# Nanobody variants against a DUF3168 protein

The target is a DUF3168 domain-containing protein from Streptosporangiales.

Target sequence: MTPLIIELEPLQGAGPIPLGAPFEEAGRALAAWGTPQPYAPYPGAEPLDWRLADSAVGAHVHCGSKGTVQTIELYRHPETTPQAQVLLLGLDVFATPAEQVIAHLRAHHDVVDEHDGHDLAVPSLSIGMSRPMVPDPDEDDEETIARYTTFTTVLLAGPGYYDPPPRR

Starting nanobody, numbered sequentially along the chain: EVKLVESGGGLVQPGGSLRLSCAASGFSIWSYKMGWYRQTPGKQRDLVADIAPNGDANYGDSVKGRFTISRDNTKNTVYLQMNSLKPEDTAVYYCARLTSSRREFGPYWGQGTQVTVSS

In silico complex, binder last:
Amino acid sequence: MTPLIIELEPLQGAGPIPLGAPFEEAGRALAAWGTPQPYAPYPGAEPLDWRLADSAVGAHVHCGSKGTVQTIELYRHPETTPQAQVLLLGLDVFATPAEQVIAHLRAHHDVVDEHDGHDLAVPSLSIGMSRPMVPDPDEDDEETIARYTTFTTVLLAGPGYYDPPPRR
Amino acid sequence: EVKLVESGGGLVQPGGSLRLSCAASGFSIWSYKMGWYRQTPGKQRDLVADIAPNGDANYGDSVKGRFTISRDNTKNTVYLQMNSLKPEDTAVYYCARLTSSRREFGPYWGQGTQVTVSS
Repeated sequence: MTPLIIELEPLQGAGPIPLGAPFEEAGRALAAWGTPQPYAPYPGAEPLDWRLADSAVGAHVHCGSKGTVQTIELYRHPETTPQAQVLLLGLDVFATPAEQVIAHLRAHHDVVDEHDGHDLAVPSLSIGMSRPMVPDPDEDDEETIARYTTFTTVLLAGPGYYDPPPRR
Repeated sequence: EVKLVESGGGLVQPGGSLRLSCAASGFSIWSYKMGWYRQTPGKQRDLVADIAPNGDANYGDSVKGRFTISRDNTKNTVYLQMNSLKPEDTAVYYCARLTSSRREFGPYWGQGTQVTVSS
């Protein structure tokens, strides 16, 4: 089996899935990675998103009532070895230590940290990255460090997604 | 610890107005999609409105034109302005932090605030 490699193209899309693609087209594109399901992201919502849970990479593609891909979120389960490579600017974000990913991005972009290293945004690229904790090598065990040294989630969105709303 | 606290609910007559507030702590809301949902007993929670980090908002069909969601990132607070209230709007209203740029798990919910519209 050829390993799954997904190229993230900031502001454009992830692998075969373009930002702005129609809902049904996005589902067909996700079929390259596994068996996507229409998904309601919260109780009572219409199932107008796509979710891919049992594959080499987890995915949540938000379309909502607009009917086109608004965000693409990719994730790994922190307790398993990644089965896919997710490349951002040449780095596998799920296999490269988060501090190295941050340094790589900061060479050319502002990186905004709003949650003590847990949640970061790159507004110029409309990229978000997160992990549920930042390990402390002096206090955490080796298993915890191994699970959370890398980011567990990456999000791609269109231009301006992280810009604040205009003042009124 | 992530915490969402709703306030501003109450009893109001039909045609009246209420403004709900959702104060967030333990995180900054600016990078999250936030939302308001409502639930009547025995029913699933329904979308009332959501708002993306850039201010783009979506509304449920039954409230469109009457309700307005907004965010104030400097106060770490989300609002729901409810006008022209109807008895059908009676529900517990919940603030939510939604899944955008987050883990696979579902929304983080507040405890809810009761809105009752009756004559």

All structures and changes in binding described here are computed predictions, not measurements.

## Design 1

What happens when the nanobody takes p.Ala52Gly in CDR2 and p.Arg103Asn in CDR3?

Predicted binding is weaker, so the starting design remains the current lead. Ala52 only grazes target Tyr161, and Arg103 has no stable partner. The variant cannot be placed reliably on the target, and those sparse contacts leave the loss unexplained.

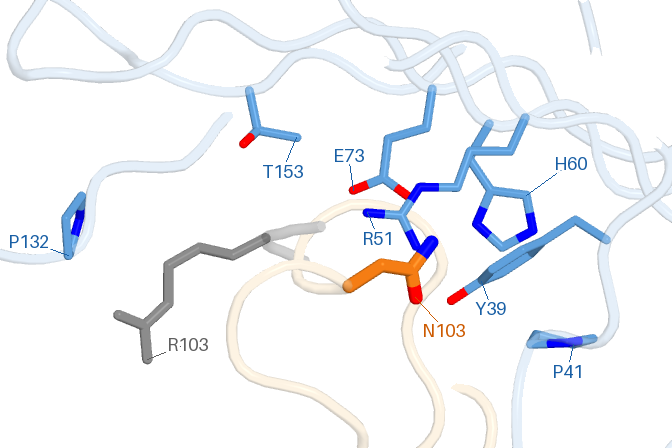
The p.Arg103Asn swap, overlaid on the earlier pose, with the old side chain gray, the new one orange and target residues, including Tyr39, Arg51 and Glu73, blue. Only one of the repeated predictions is pictured each time, with dashes for its possible hydrogen bonds; the text counts only contacts that most of the models share.

## Design 2

How do p.Pro53Val in CDR2 and p.Ser101Trp in CDR3 fare together?

They make predicted binding far weaker and are dropped. In the lead, Pro53 rests against target Tyr161 and Ser101 brushes target Glu73; the variant has no dependable pose. Losing proline's ring may loosen CDR2, or tryptophan may crowd the interface.

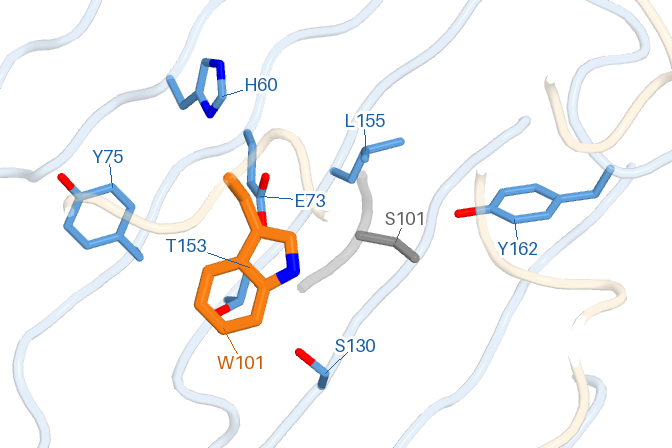
The p.Ser101Trp swap, overlaid on the earlier pose near target His60, Glu73 and Tyr75.

## Design 3

What follows from p.Asn54Gln in CDR2 and p.Leu98Ile in CDR3?

Predicted binding weakens, and the lead stands. Asn54 lies against target Tyr161, their backbones hydrogen bonded, while Leu98 touches target Tyr42. The variant's placement is uncertain. A longer glutamine might disturb that backbone pairing, though this design cannot separate the two swaps.

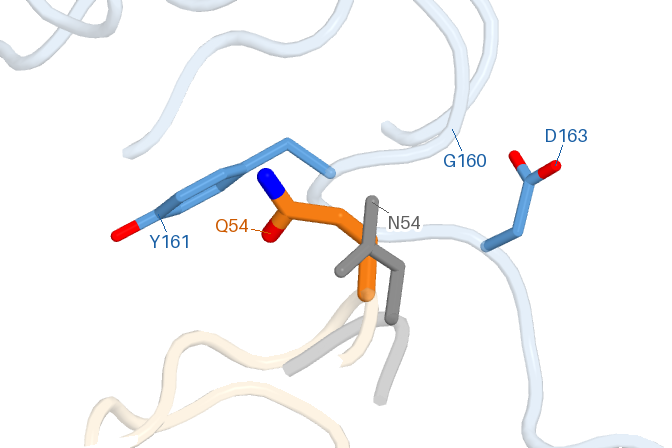
The p.Asn54Gln swap beside target Gly160, Tyr161 and Asp163.

## Design 4

What does p.Ser31Phe do in CDR1?

It gives stronger predicted binding, and this design becomes the current lead. Serine rests only on target Tyr162, whereas phenylalanine also reaches target Asp119, Leu120, Ala121 and Gly128. The pose shifts, bringing binder Asn73 against target Pro165. The broad ring probably buries surface that serine is too small to cover.

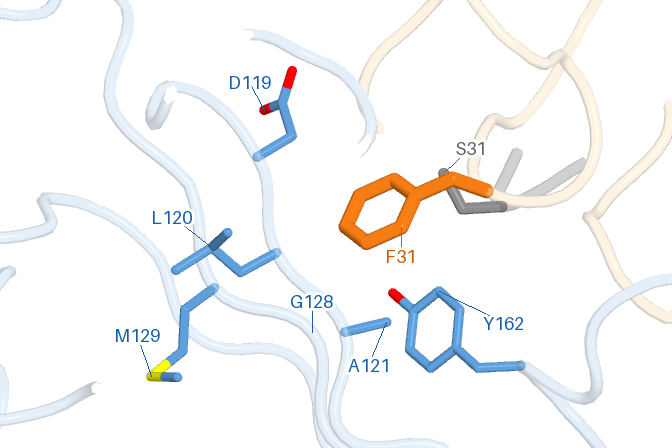
The p.Ser31Phe swap among target Asp119, Leu120, Ala121, Gly128 and Tyr162.

## Design 5

With Phe31 in place, what comes of p.Tyr32Lys in CDR1 and p.Asp56Trp in CDR2?

Binding is predicted to be weaker, so neither is kept. Tyr32 both hydrogen bonds to target Asp119 and packs against it; lysine offers a salt bridge instead. Asp56's salt bridge to target Lys66 gives way to glancing tryptophan contacts with target Lys66 and Pro159, and the binder moves. The new charge pair may not repay the lost one and the lost packing.

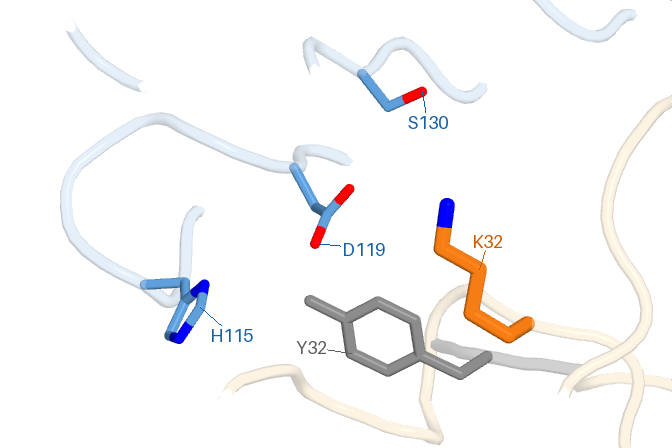
The p.Tyr32Lys swap with target His115, Asp119 and Ser130.

## Design 6

How does the lead respond to p.Ser28His in CDR1?

Predicted binding is about the same, and serine stays. Ser28 touches and hydrogen bonds to target Glu114, while histidine, in a shifted pose, leans on target His115. One contact seems to offset the other.

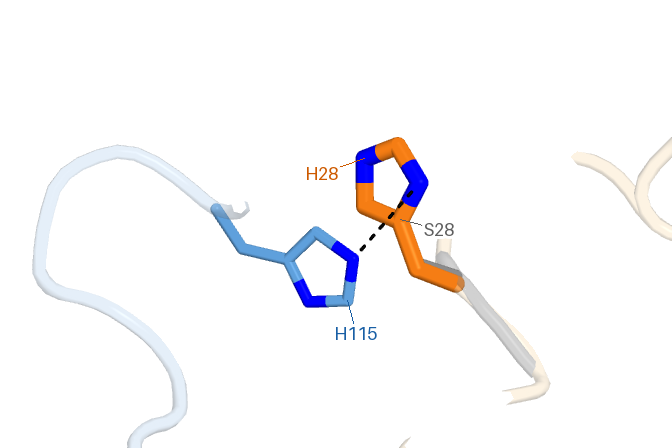
The p.Ser28His swap near target His115, with the old binder overlaid on the new pose.

## Design 7

What is the effect of p.Trp30Tyr in CDR1 with p.Arg102Asp in CDR3?

Predicted binding is far stronger, and both swaps enter the current lead. Tyr30 keeps tryptophan's contacts with target Val112 and Tyr162, gives up Glu114 and Ala121, and adds Pro164 and a hydrogen bond to the Tyr162 backbone. As the pose shifts, binder Phe31 trades target Tyr162 for Val112 and Glu114, and binder Phe105 meets target Pro78.

The smaller ring with its hydroxyl may let CDR1 settle more closely. Position 102 has no lasting contact before or after, but neither swap is tested alone, so the gain belongs to the pair.

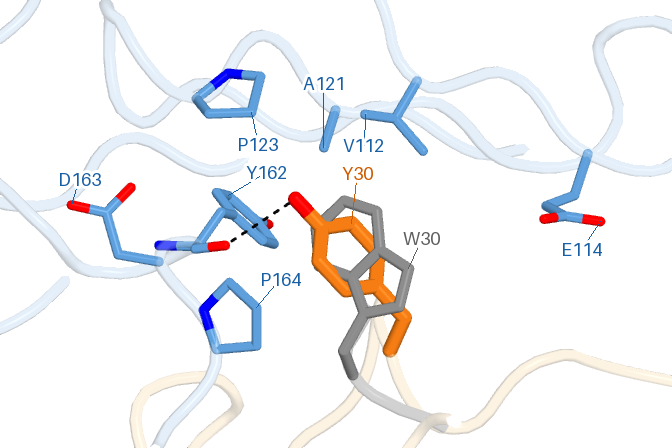
The p.Trp30Tyr swap among target Val112, Glu114, Ala121, Tyr162 and Pro164.

## Design 8

What does p.Leu98Ile in CDR3 do by itself?

It strengthens predicted binding and is carried forward. In this pose, neither side chain consistently touches the target. Elsewhere, binder Arg103 gains a hydrogen bond to target Tyr39, and binder Tyr30 leaves target Pro164. Isoleucine branches closer to the backbone and may act indirectly by shaping CDR3. The loss in design 3 could therefore reflect the accompanying swap or the different lead.

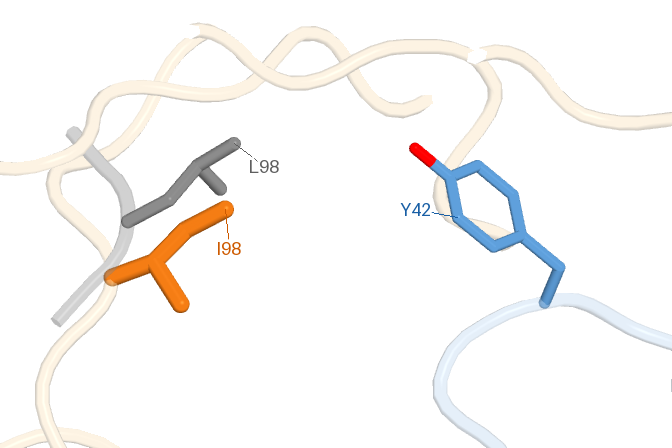
The p.Leu98Ile swap with target Tyr42.

## Design 9

Where do p.Pro53Gly in CDR2 and p.Arg103Glu in CDR3 take the design?

Predicted binding becomes far weaker, and both are discarded. Pro53 sits against target Tyr161 and Tyr162, but glycine only skims Tyr161 and Asp163. Binder residue 103 leaves target Tyr39 for Pro78 and a salt bridge with Arg147. The repositioned binder also loses contacts along target Pro41, Tyr42 and Pro43. The new salt bridge apparently cannot cover these losses.

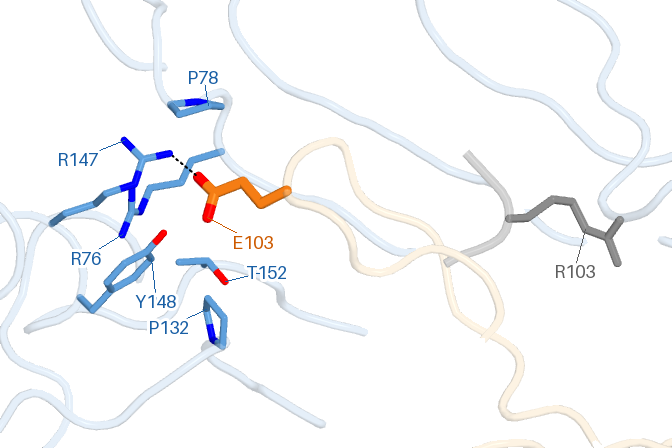
The p.Arg103Glu swap near target Pro78 and Arg147, with the old binder overlaid on the new pose.

## Design 10

What about p.Gly26Ala in CDR1?

Predicted binding hardly changes, and the lead keeps glycine. A faint contact with target His118 becomes a faint one with target His115, suggesting that an extra methyl group has little to do at this edge.

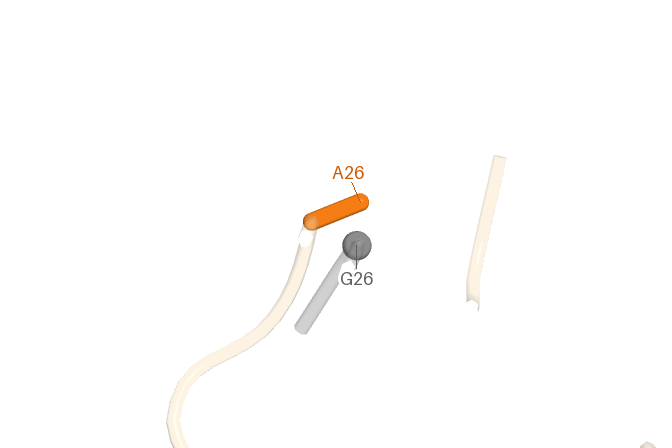
The p.Gly26Ala swap, with no target residue near enough to draw.

## Design 11

How does p.Asn58Glu in CDR2 compare with the lead?

The two are about level in predicted binding, so asparagine stays. Glutamate preserves a backbone hydrogen bond with target Tyr42, but exchanges packing there for a hydrogen bond to target His62. Target Tyr75 gains a hydrogen bond with binder Glu104 and loses contact with binder Phe105. These trades appear to cancel.

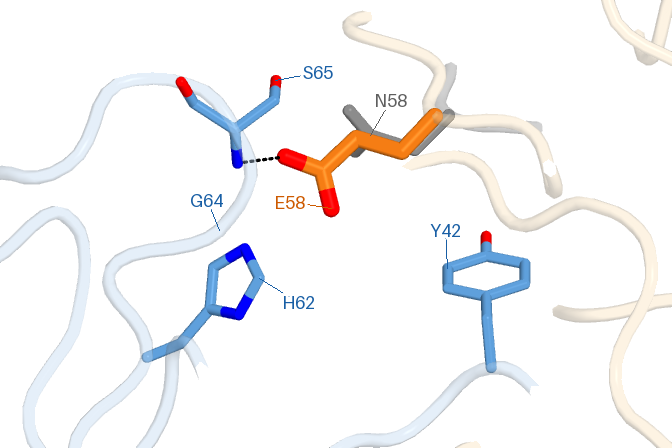
The p.Asn58Glu swap near target Tyr42 and His62.

## Design 12

What happens next door in CDR2, with p.Tyr59His?

Predicted binding is essentially unchanged, and the swap is not kept. Either ring only just reaches target Tyr42, which may explain the tolerance, although binder Asn58 stops packing against that tyrosine.

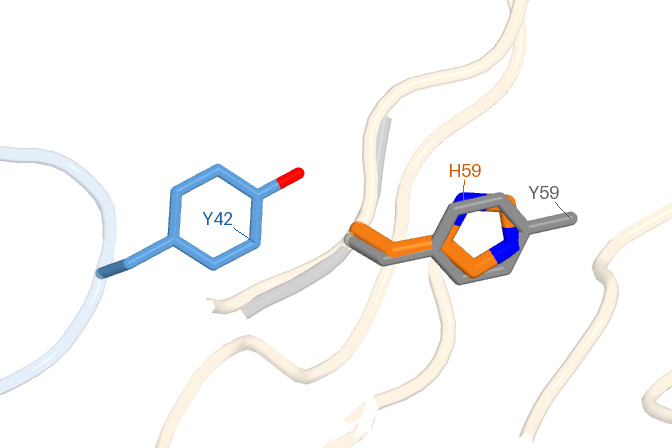
The p.Tyr59His swap beside target Tyr42.

## Design 13

What results from pairing p.Phe31Leu in CDR1 with p.Pro53Gly in CDR2?

Far weaker predicted binding results, leaving the lead in place. Phe31 spans target Val112, Glu114, Asp119, Leu120 and Ala121, whereas leucine merely brushes Ala121 and Tyr162. Glycine reduces proline's packing on target Tyr161 and Tyr162 to a light touch on Tyr161, and the pose shifts. Thinning two neighbouring patches probably causes the loss, though each swap's share is unknown.

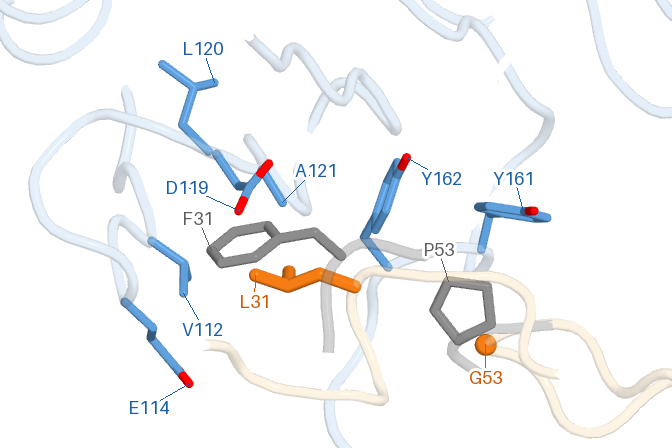
The p.Phe31Leu and p.Pro53Gly swaps with target Val112, Ala121, Tyr161 and Tyr162.

## Design 14

How does p.Ser100Met in CDR3 turn out?

It weakens predicted binding and is set aside. Methionine keeps the backbone hydrogen bond with target Glu73 and reaches target Tyr39 and His60, but loses serine's side-chain bond to Glu73 and its packing on Tyr75. Binder Asp46, Leu47 and Asp50 also lose contacts with the target loop from Pro41 to Pro43. A small hydrogen bond donor seems to suit this acidic neighbour better than a long nonpolar chain.

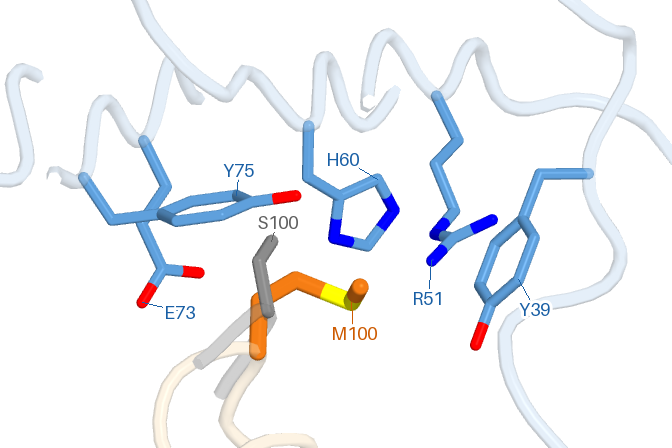
The p.Ser100Met swap among target Tyr39, His60, Glu73 and Tyr75.

## Design 15

What does p.Tyr32His change in CDR1?

Predicted binding is weaker, so tyrosine stays. Histidine still hydrogen bonds to target Asp119 but no longer packs against it, and binder Asp46, Leu47 and Asp50 again lose loop contacts. As with lysine in design 5, a polar link alone seems not to replace the larger ring.

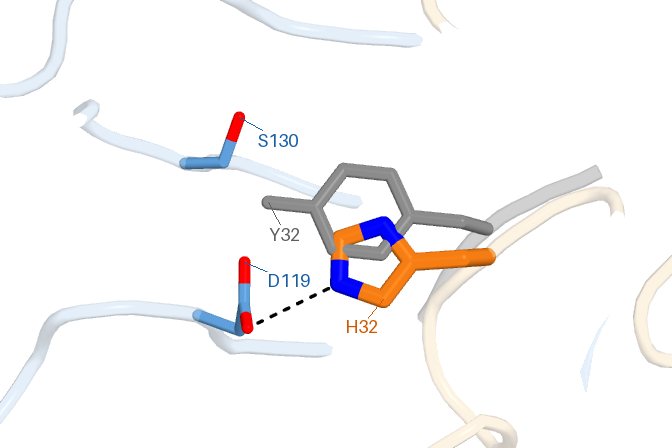
The p.Tyr32His swap with target Asp119 and Ser130.

## What the predictions favor

Design 8 is the best overall. It carries p.Trp30Tyr, p.Ser31Phe, p.Leu98Ile and p.Arg102Asp, and has far stronger predicted binding than the start, with a confidently modelled interface.

Its sequence: EVKLVESGGGLVQPGGSLRLSCAASGFSIYFYKMGWYRQTPGKQRDLVADIAPNGDANYGDSVKGRFTISRDNTKNTVYLQMNSLKPEDTAVYYCARITSSDREFGPYWGQGTQVTVSS

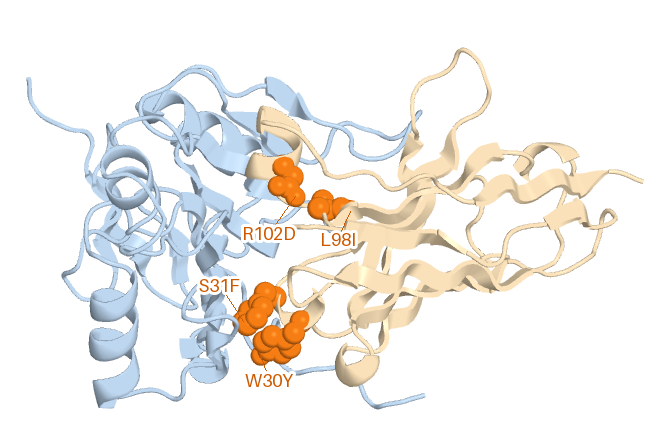
The final complex, with the target pale blue, the binder pale orange and side chains that differ from the start as orange spheres.

In CDR1, the predictions favor a run of aromatics: Tyr30 bonding to the backbone of target Tyr162, Phe31 covering the patch around target Val112 and Ala121, and Tyr32 both bonding to and resting on target Asp119. In CDR2, they favor keeping rigid Pro53 and compact, polar Asn54 against target Tyr161, though that evidence comes from paired swaps.

In CDR3, they favor isoleucine at 98 and a small hydroxyl at 100 beside target Glu73. Binder Arg103 hydrogen bonds to target Tyr39, binder Glu104 pairs with target Arg51, and binder Phe105 covers target Tyr75, His77 and Pro78.

Binder positions 26, 28, 58 and 59 tolerate the swaps tried. The predictions argue against smaller side chains at 31 or 32, replacing Pro53, and nonpolar bulk at 100. They also favor preserving the contacts of binder Asp46, Leu47 and Asp50 with the target's Tyr42 loop, whose loss repeatedly accompanies weaker predicted binding.